# Tuning a nanobody against the ribonuclease VapC

The target is an archaeal ribonuclease, VapC. The nanobody is modelled against a mostly helical site where a hydrophobic patch lies beside a run of acidic side chains.

Target sequence: MIILDTDILIEIFDKKSQKGDQTLERIEQSGEDIAITSLSLHEILYGVSKFGKKRIAAVEKLETIDFCKEDAILSAHLELDAEQKGRPLSRIDAMIAAIALNRKSKLYTFNQKHFHSIPKVSLF

Starting nanobody: QVQLVESGGGLVQAGGSLRLSCAASGRTSNIVRMGWFRQAPGKEREFVAVVRLVLGIPDYAHSVKGRFTISRDNAKNTVYLQMNSLKPEDTAVYYCAVTDRGVSGDLYVYWGQGTQVTVSS

Backbone model:
């Protein structure tokens, strides 16, 4: 299963660019099940409303993984560990990484450097 | 290994509407795009509309944007083409086509037999 981060969704749905088409083709060719997080859904809906952009109804219909108790526990540890190592993670990135780890899933993001401090995270 | 069955074609007056259906059966798990093409007498087959199934993203030929809508059912094995504001130049045989995983996105590997759409003025 591939979990799509917010930047992937923006490139595919909002920009409708050649990069977005190539990104979507890569996902199509993987043969993997696709999901998003409720956190990325929030980011998309908030950003669309705040910046007056076209509503992306198709994103709301995607398979969505909730942020649960086990994700909260793991994300707190990931965030604290990254701080102690001098490589702080944003709260959202720690939460998304925890979701991916707890579901043994690949994370697809353009911001791969943000996740290098979490070596167990599988990147697509 | 995929069979495609089109339905919904027919004769309609200009300005009217038709809804085409394409049902896929067989080994459908590898289908990544389902679309419609058309061929008028003496012309080459041309792209009409496609839905990219993984994220449900539609795309359209410029000549049909705003008039035609492609959609799929929840079972994901059937696509529809809603054709509104039909014009005589839309007269053609309409073919359903699909792409498989591992093939270029522009290469359609399975085709239906086609359904005739005739728009009278």
């Amino acid at each position: 299963m591939i979990i799509l981060d917010t930047d992937i969704l923006i490139e595919i749905f909002d920009k409708k660019s050649q990069k977005g088409d190539q990104t979507l083709e890569r996902i199509e060719q993987s043969g993997e099940d696709i999901a998003i997080t409720s956190l990325s859904l929030h980011e998309i809906l908030y950003g669309v409303s705040k910046f007056g952009k076209k509503r992306i109804a198709a994103v709301e219909k995607l398979e969505t993984i909730d942020f649960c108790k086990e994700d909260a526990i793991l994300s707190a540890h990931l965030e604290l560990d990254a701080e102690q190592k001098g490589r702080p993670l944003s709260r959202i990135d720690a939460m998304i990484a925890a979701i991916a780890l707890n579901r043994k899933s690949k994370l697809y993001t353009f911001n791969q450097k943000h996740f290098h401090s979490i070596p167990k995270v599988s990147l697509f | 290994q995929v069979q495609l069955v089109e339905s919904g074609g027919g004769l309609v007056q200009a300005g009217g509407s038709l809804r085409l259906s394409c049902a896929a059966s067989g080994r459908t798990s590898n289908i990544v795009r389902m679309g419609w093409f058309r061929q008028a007498p003496g012309k080459e087959r041309e792209f009409v509309a496609v839905v990219r199934l993984v994220l449900g993203i539609p795309d359209y030929a410029h000549s049909v944007k705003g008039r035609f809508t492609i959609s799929r059912d929840n079972a994901k094995n059937t696509v529809y083409l809603q054709m509104n504001s039909l014009k005589p130049e839309d007269t053609a045989v309409y073919y359903c086509a699909v792409t498989d995983r591992g093939v270029s996105g522009d290469l359609y590997v399975y085709w239906g037999q086609g359904t005739q759409v005739t728009v009278s003025s």

Numbering is sequential along each chain and follows no antibody scheme. The target's L4, I12, F13, L24 and L62 form the patch, and its D21, E25 and E28 supply the negative charge. Every structure and outcome here is computed, with nothing measured in a laboratory. Each variant is built on, and compared with, the best design so far, called the baseline.

## 1. V54G and L55V

Both substitutions fall in CDR2. V54 rests against the target's E28, while L55 reaches across the hydrophobic patch, touching L4, I12, F13, L24 and L62.

Predicted affinity falls sharply, and the model finds no reliable placement for the nanobody. Both side chains shrink, so lost nonpolar contact is a likely cause, though their effects cannot be separated.

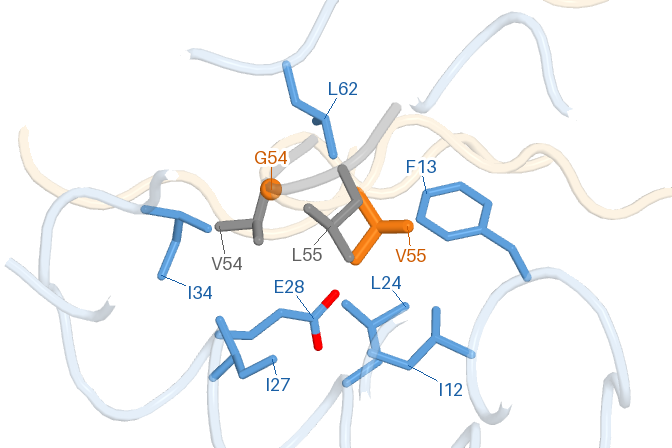
L55V and V54G are overlaid on the baseline pose, with old side chains gray, new ones orange and target residues, including F13, L24 and E28, blue. The close-ups each come from a single predicted structure, whose polar contacts are dashed; some don't hold up in repeat predictions, and the text doesn't count them.

## 2. R52F, L55A and G105L

In CDR2, R52 forms salt bridges with the target's D21 and E28 and leans on L24, while L55 sits in the patch. G105, in CDR3, grazes the target's E25.

This variant is a far poorer predicted binder, with no dependable pose. Phenylalanine cannot pair with carboxylates, and alanine lacks leucine's reach, so electrostatic and hydrophobic contacts probably suffer together.

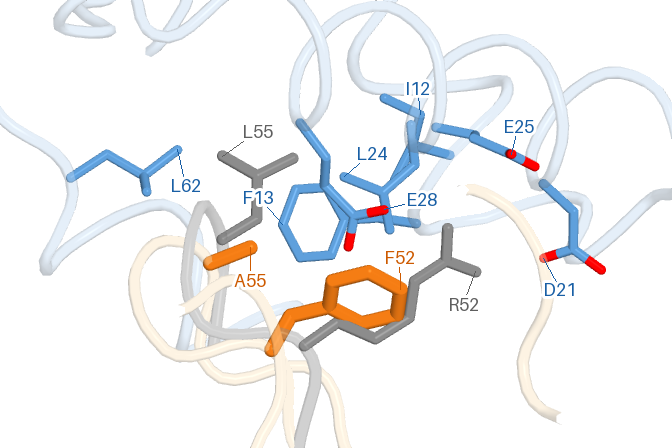
L55A and R52F are overlaid on the baseline pose near target residues F13, D21, L24 and E28.

## 3. V54L and G105A

Each substitution adds a carbon: one at V54, which lies against the target's E28, and one at G105, which brushes its E25.

Predicted binding is greatly reduced, and the new contacts are uncertain. Either position may have little spare room, or alanine may restrict a backbone shape that glycine allows.

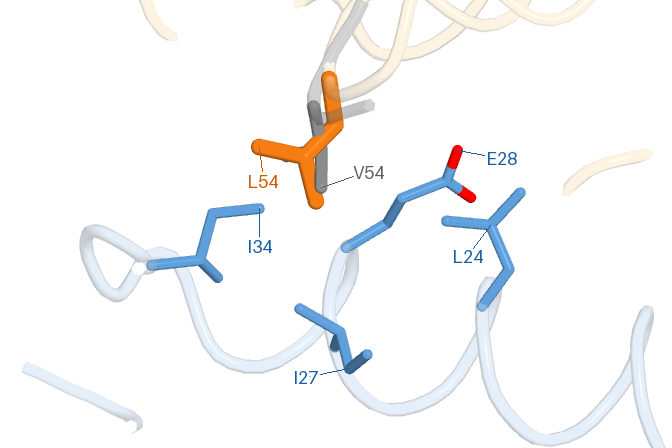
V54L is shown with target residues L24, I27, E28 and I34.

## 4. V32L and I57Y

V32, in CDR1, touches the target's E28. I57, in CDR2, meets F13 and L24 of the patch.

By the model, the variant is much less likely to bind, and no convincing complex emerges. Both replacements are bulkier and could crowd the interface. Tyrosine also brings a hydroxyl to a position facing nonpolar groups.

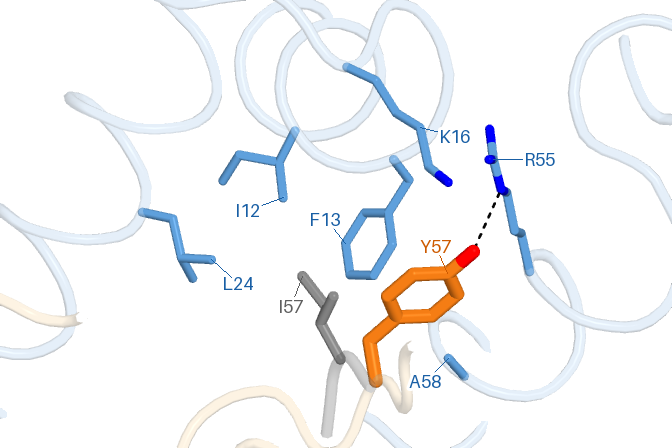
I57Y appears with target residues including I12, F13, K16 and L24.

## 5. V32H, R33N and I57F

The CDR1 neighbors V32 and R33 both engage the target's E28, the first by packing and the second through a salt bridge. I57 contacts the target's F13 and L24.

There is a large drop in predicted affinity, leaving no trustworthy pose. Asparagine is shorter than arginine and uncharged, which makes the lost salt bridge a plausible cause, although either new ring could contribute.

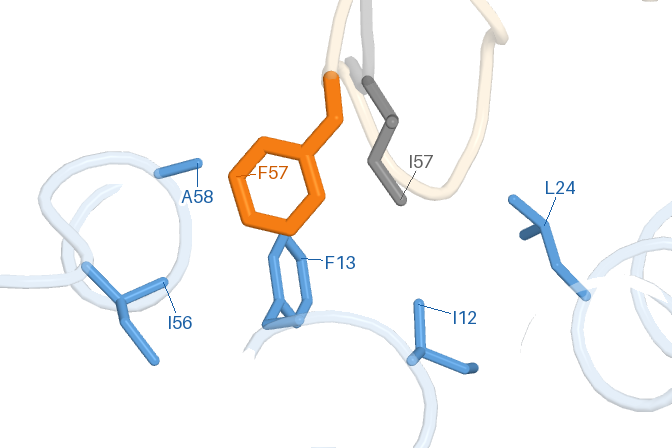
I57F is overlaid on the baseline pose beside target residues I12, F13 and L24.

## 6. V32K, R101T and V103D

V32 sits against the target's E28. In CDR3, R101 hydrogen-bonds to the backbone of that glutamate and lies along Q29 and G31, while V103 only skims Q29.

Predicted binding is strongly reduced, and the model cannot settle on a placement. Threonine probably cannot span the distance arginine covers, and aspartate adds negative charge near an acidic surface. Any attraction from the new lysine evidently fails to compensate.

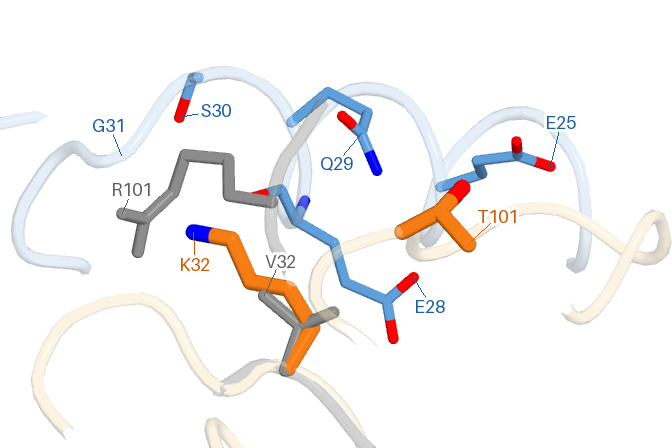
R101T and V32K are overlaid on the baseline pose near target residues E28, Q29 and G31.

## 7. V32N, R52Y and I57F

V32 touches the target's E28, R52 pairs with its D21 and E28, and I57 rests on its F13 and L24.

The result is a much poorer predicted binder whose contacts cannot be read with confidence. As in variant 2, a neutral aromatic replaces R52, suggesting that the charge matters, though neither variant changes this position alone.

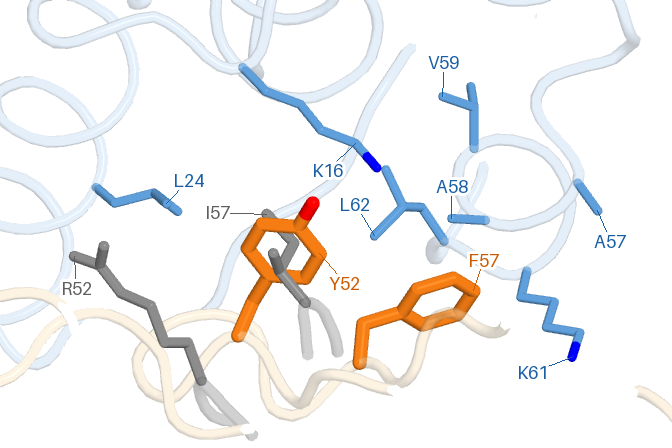
R52Y and I57F are shown with target residues including K16, L24, K61 and L62.

## 8. V32Y, L55Q and R101F

All three CDRs change. V32 contacts the target's E28, L55 occupies the patch, and R101 runs along the target's E28, Q29 and G31.

Predicted affinity falls steeply, with no credible pose. Glutamine is close to leucine in size, but its amide is costly to bury among hydrocarbons. Phenylalanine also lacks arginine's hydrogen-bonding side chain, so several causes are possible.

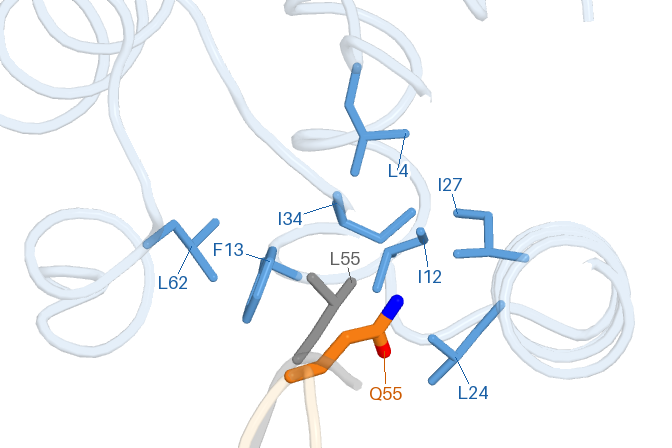
L55Q is overlaid on the baseline pose among target residues L4, I12, F13, L24 and L62.

## 9. L55G, R101F and G102P

Alongside L55 in the patch and R101 at the target's E28 backbone, this variant alters G102 in CDR3, whose own backbone hydrogen-bonds to the target's Q29.

The model rates binding as far less likely and offers no firm placement. Glycine removes the leucine side chain entirely, while proline has no backbone NH and may reshape CDR3. The starting design remains the baseline.

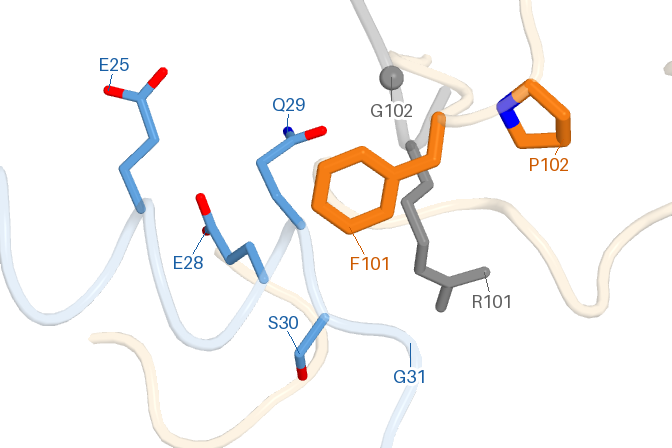
R101F and G102P are overlaid on the baseline pose near target residues E28, Q29, S30 and G31.

## 10. G56D, P58I and V103S

G56 and P58 flank I57 in CDR2 and make no consistent contact with the target. V103 lightly touches the target's Q29.

Predicted binding is improved, and all three substitutions enter the baseline. D56 and I58 still lack steady contacts, and S103 only grazes Q29, so their own contacts do not explain the gain. Nearby, I57 now also reaches the target's I12, and R101 and G105 make backbone hydrogen bonds to its Q29 and E25, respectively. Replacing glycine and proline changes a loop's preferred shapes, which may help its neighbors settle.

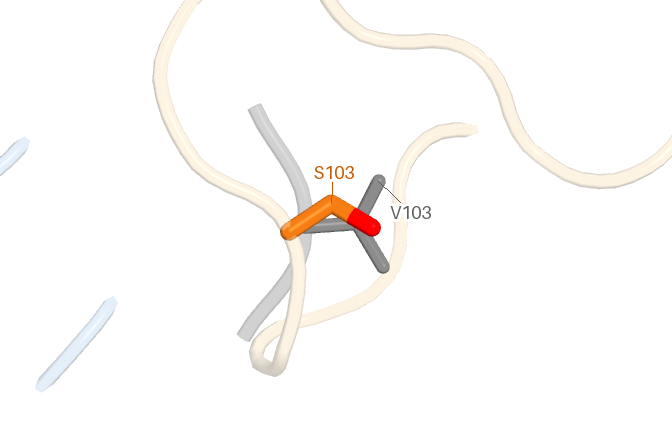
V103S is shown with no target residue close enough to be drawn.

## 11. R33H, V54P and S103N

R33 forms a salt bridge with the target's E28, and V54 presses against the same residue. S103 has only a glancing contact with the target's Q29.

Against the new baseline, predicted affinity falls a long way, and the pose becomes unreliable. Histidine is mostly neutral at physiological pH and probably a poor stand-in for arginine. Proline may also distort CDR2 just before L55.

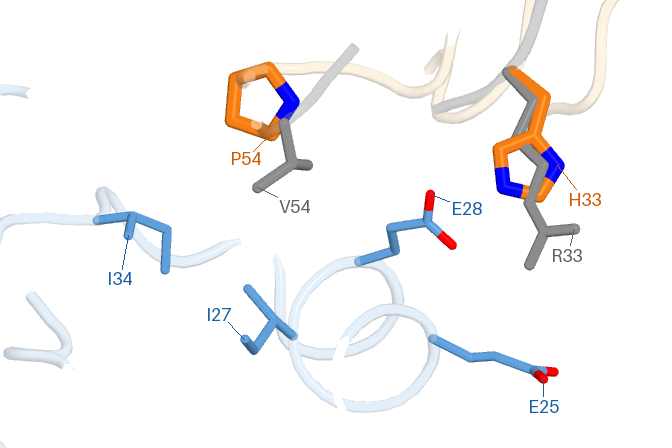
R33H and V54P are overlaid on the baseline pose near target residues E25, I27, E28 and I34.

## 12. R33P and R101G

Two arginines change. R33 pairs with the target's E28, while R101 hydrogen-bonds to its E28 and Q29 and rests against Q29 and G31.

This is a far weaker predicted binder, without a well-defined complex. Removing two positive charges beside an acidic helix is a likely cause, though proline and glycine could also disturb the backbone.

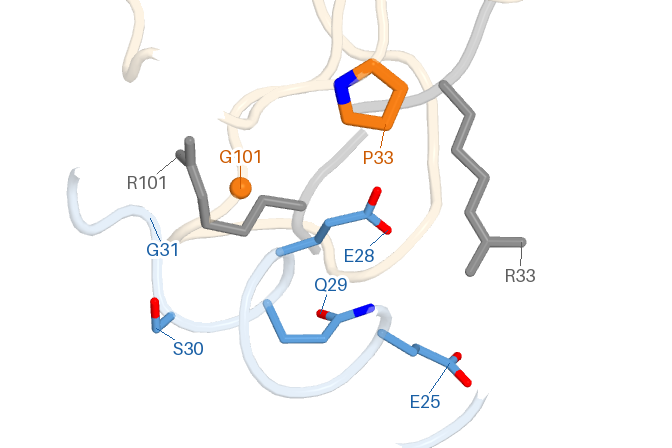
R101G and R33P appear with target residues E25, E28, Q29 and G31.

## 13. I57F, S103F and G105H

I57 touches the target's I12, F13 and L24. In CDR3, S103 skims the target's Q29, and the backbone of G105 hydrogen-bonds to its E25.

Predicted binding is reduced, though less drastically than in the earlier losses. F57 keeps the same partners, F103 makes a backbone hydrogen bond to Q29, and H105 hydrogen-bonds to the target's D21 and E25 while resting on D21. These contacts do not explain the decline. Strain or the cost of stripping water from polar groups may outweigh them.

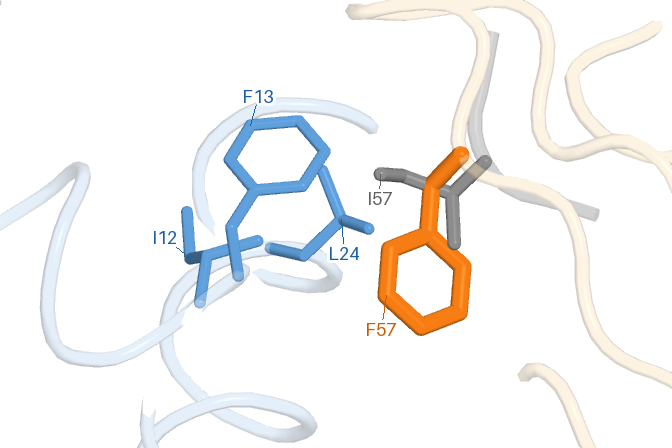
I57F is shown against target residues I12, F13 and L24.

## 14. L55Q and I57F

Both CDR2 residues lie on the target's I12, F13 and L24, and L55 extends to its L4 and L62.

Binding becomes much less likely by the model, which loses confidence in the pose. Because variant 13 holds its pose with F57, suspicion falls mainly on the polar glutamine, although the comparison does not isolate it.

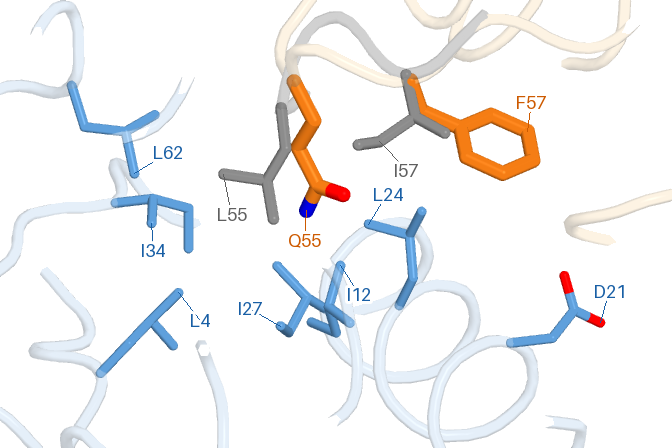
L55Q and I57F are overlaid on the baseline pose among target residues L4, I12, L24 and L62.

## 15. D100E and V109I

Each substitution adds a carbon in CDR3. D100 is in marginal contact with the target's Q29, and V109 has no regular partner on the target.

Predicted affinity rises, and both substitutions are kept. Neither E100 nor I109 touches the target consistently. Elsewhere, R33 gains a salt bridge with the target's E25, the binder's L107 settles against E25 and Q29, and G105 loses its backbone hydrogen bond to E25. The benefit therefore seems indirect, perhaps through a shift of CDR3, and cannot be assigned to either substitution alone.

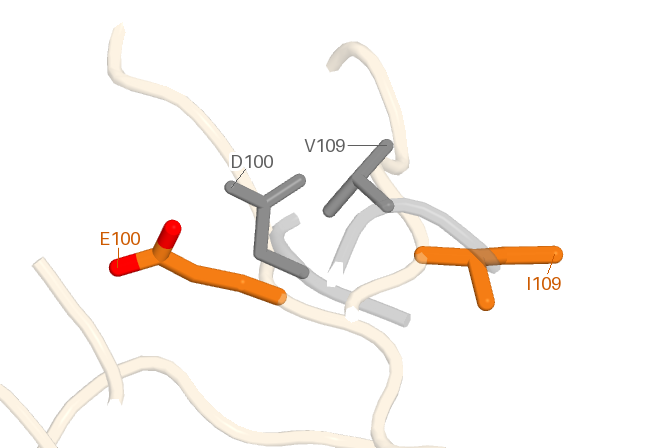
D100E and V109I are shown with no target residue near enough to be drawn.

## The resulting design and what VapC asks of a binder

The best design is variant 15, carrying G56D, P58I, D100E, V103S and V109I. It is a far better predicted binder than the starting nanobody, with an interface modelled at moderate confidence.

Final nanobody: QVQLVESGGGLVQAGGSLRLSCAASGRTSNIVRMGWFRQAPGKEREFVAVVRLVLDIIDYAHSVKGRFTISRDNAKNTVYLQMNSLKPEDTAVYYCAVTERGSSGDLYIYWGQGTQVTVSS

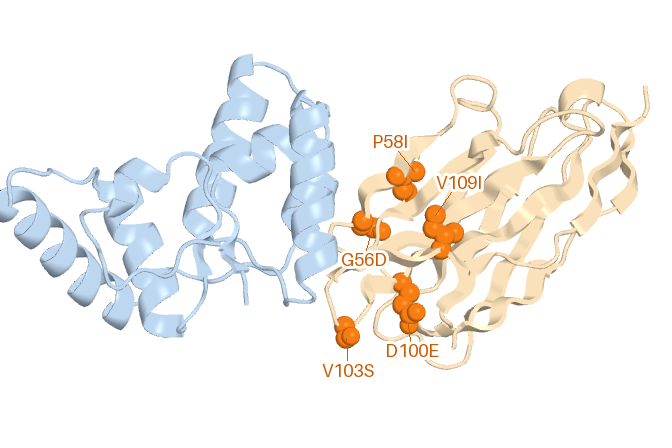
The final complex shows the target in pale blue and the binder in pale orange, with side chains that differ from the start as orange spheres.

The predictions favor aliphatic side chains on the hydrophobic patch, with leucine at binder position 55 and isoleucine at 57. They favor arginines facing the acidic helix: R52 for the target's D21 and E28, and R33 for its E25 and E28. Compact valines at 32 and 54 also pack against E28. In CDR3, the long R101 covers the target's Q29 and G31, G105 offers its backbone to Q29, and L107 lies on E25 and Q29.

The model disfavors variants that shrink L55 or make it polar, replace the interface arginines, or add bulk at 32, 54, 57 or 105. Those substitutions always come in combinations, so each individual preference is an inference. Overall, the predictions favor keeping the main contact residues and adjusting nearby loop positions that have little or no contact with the target.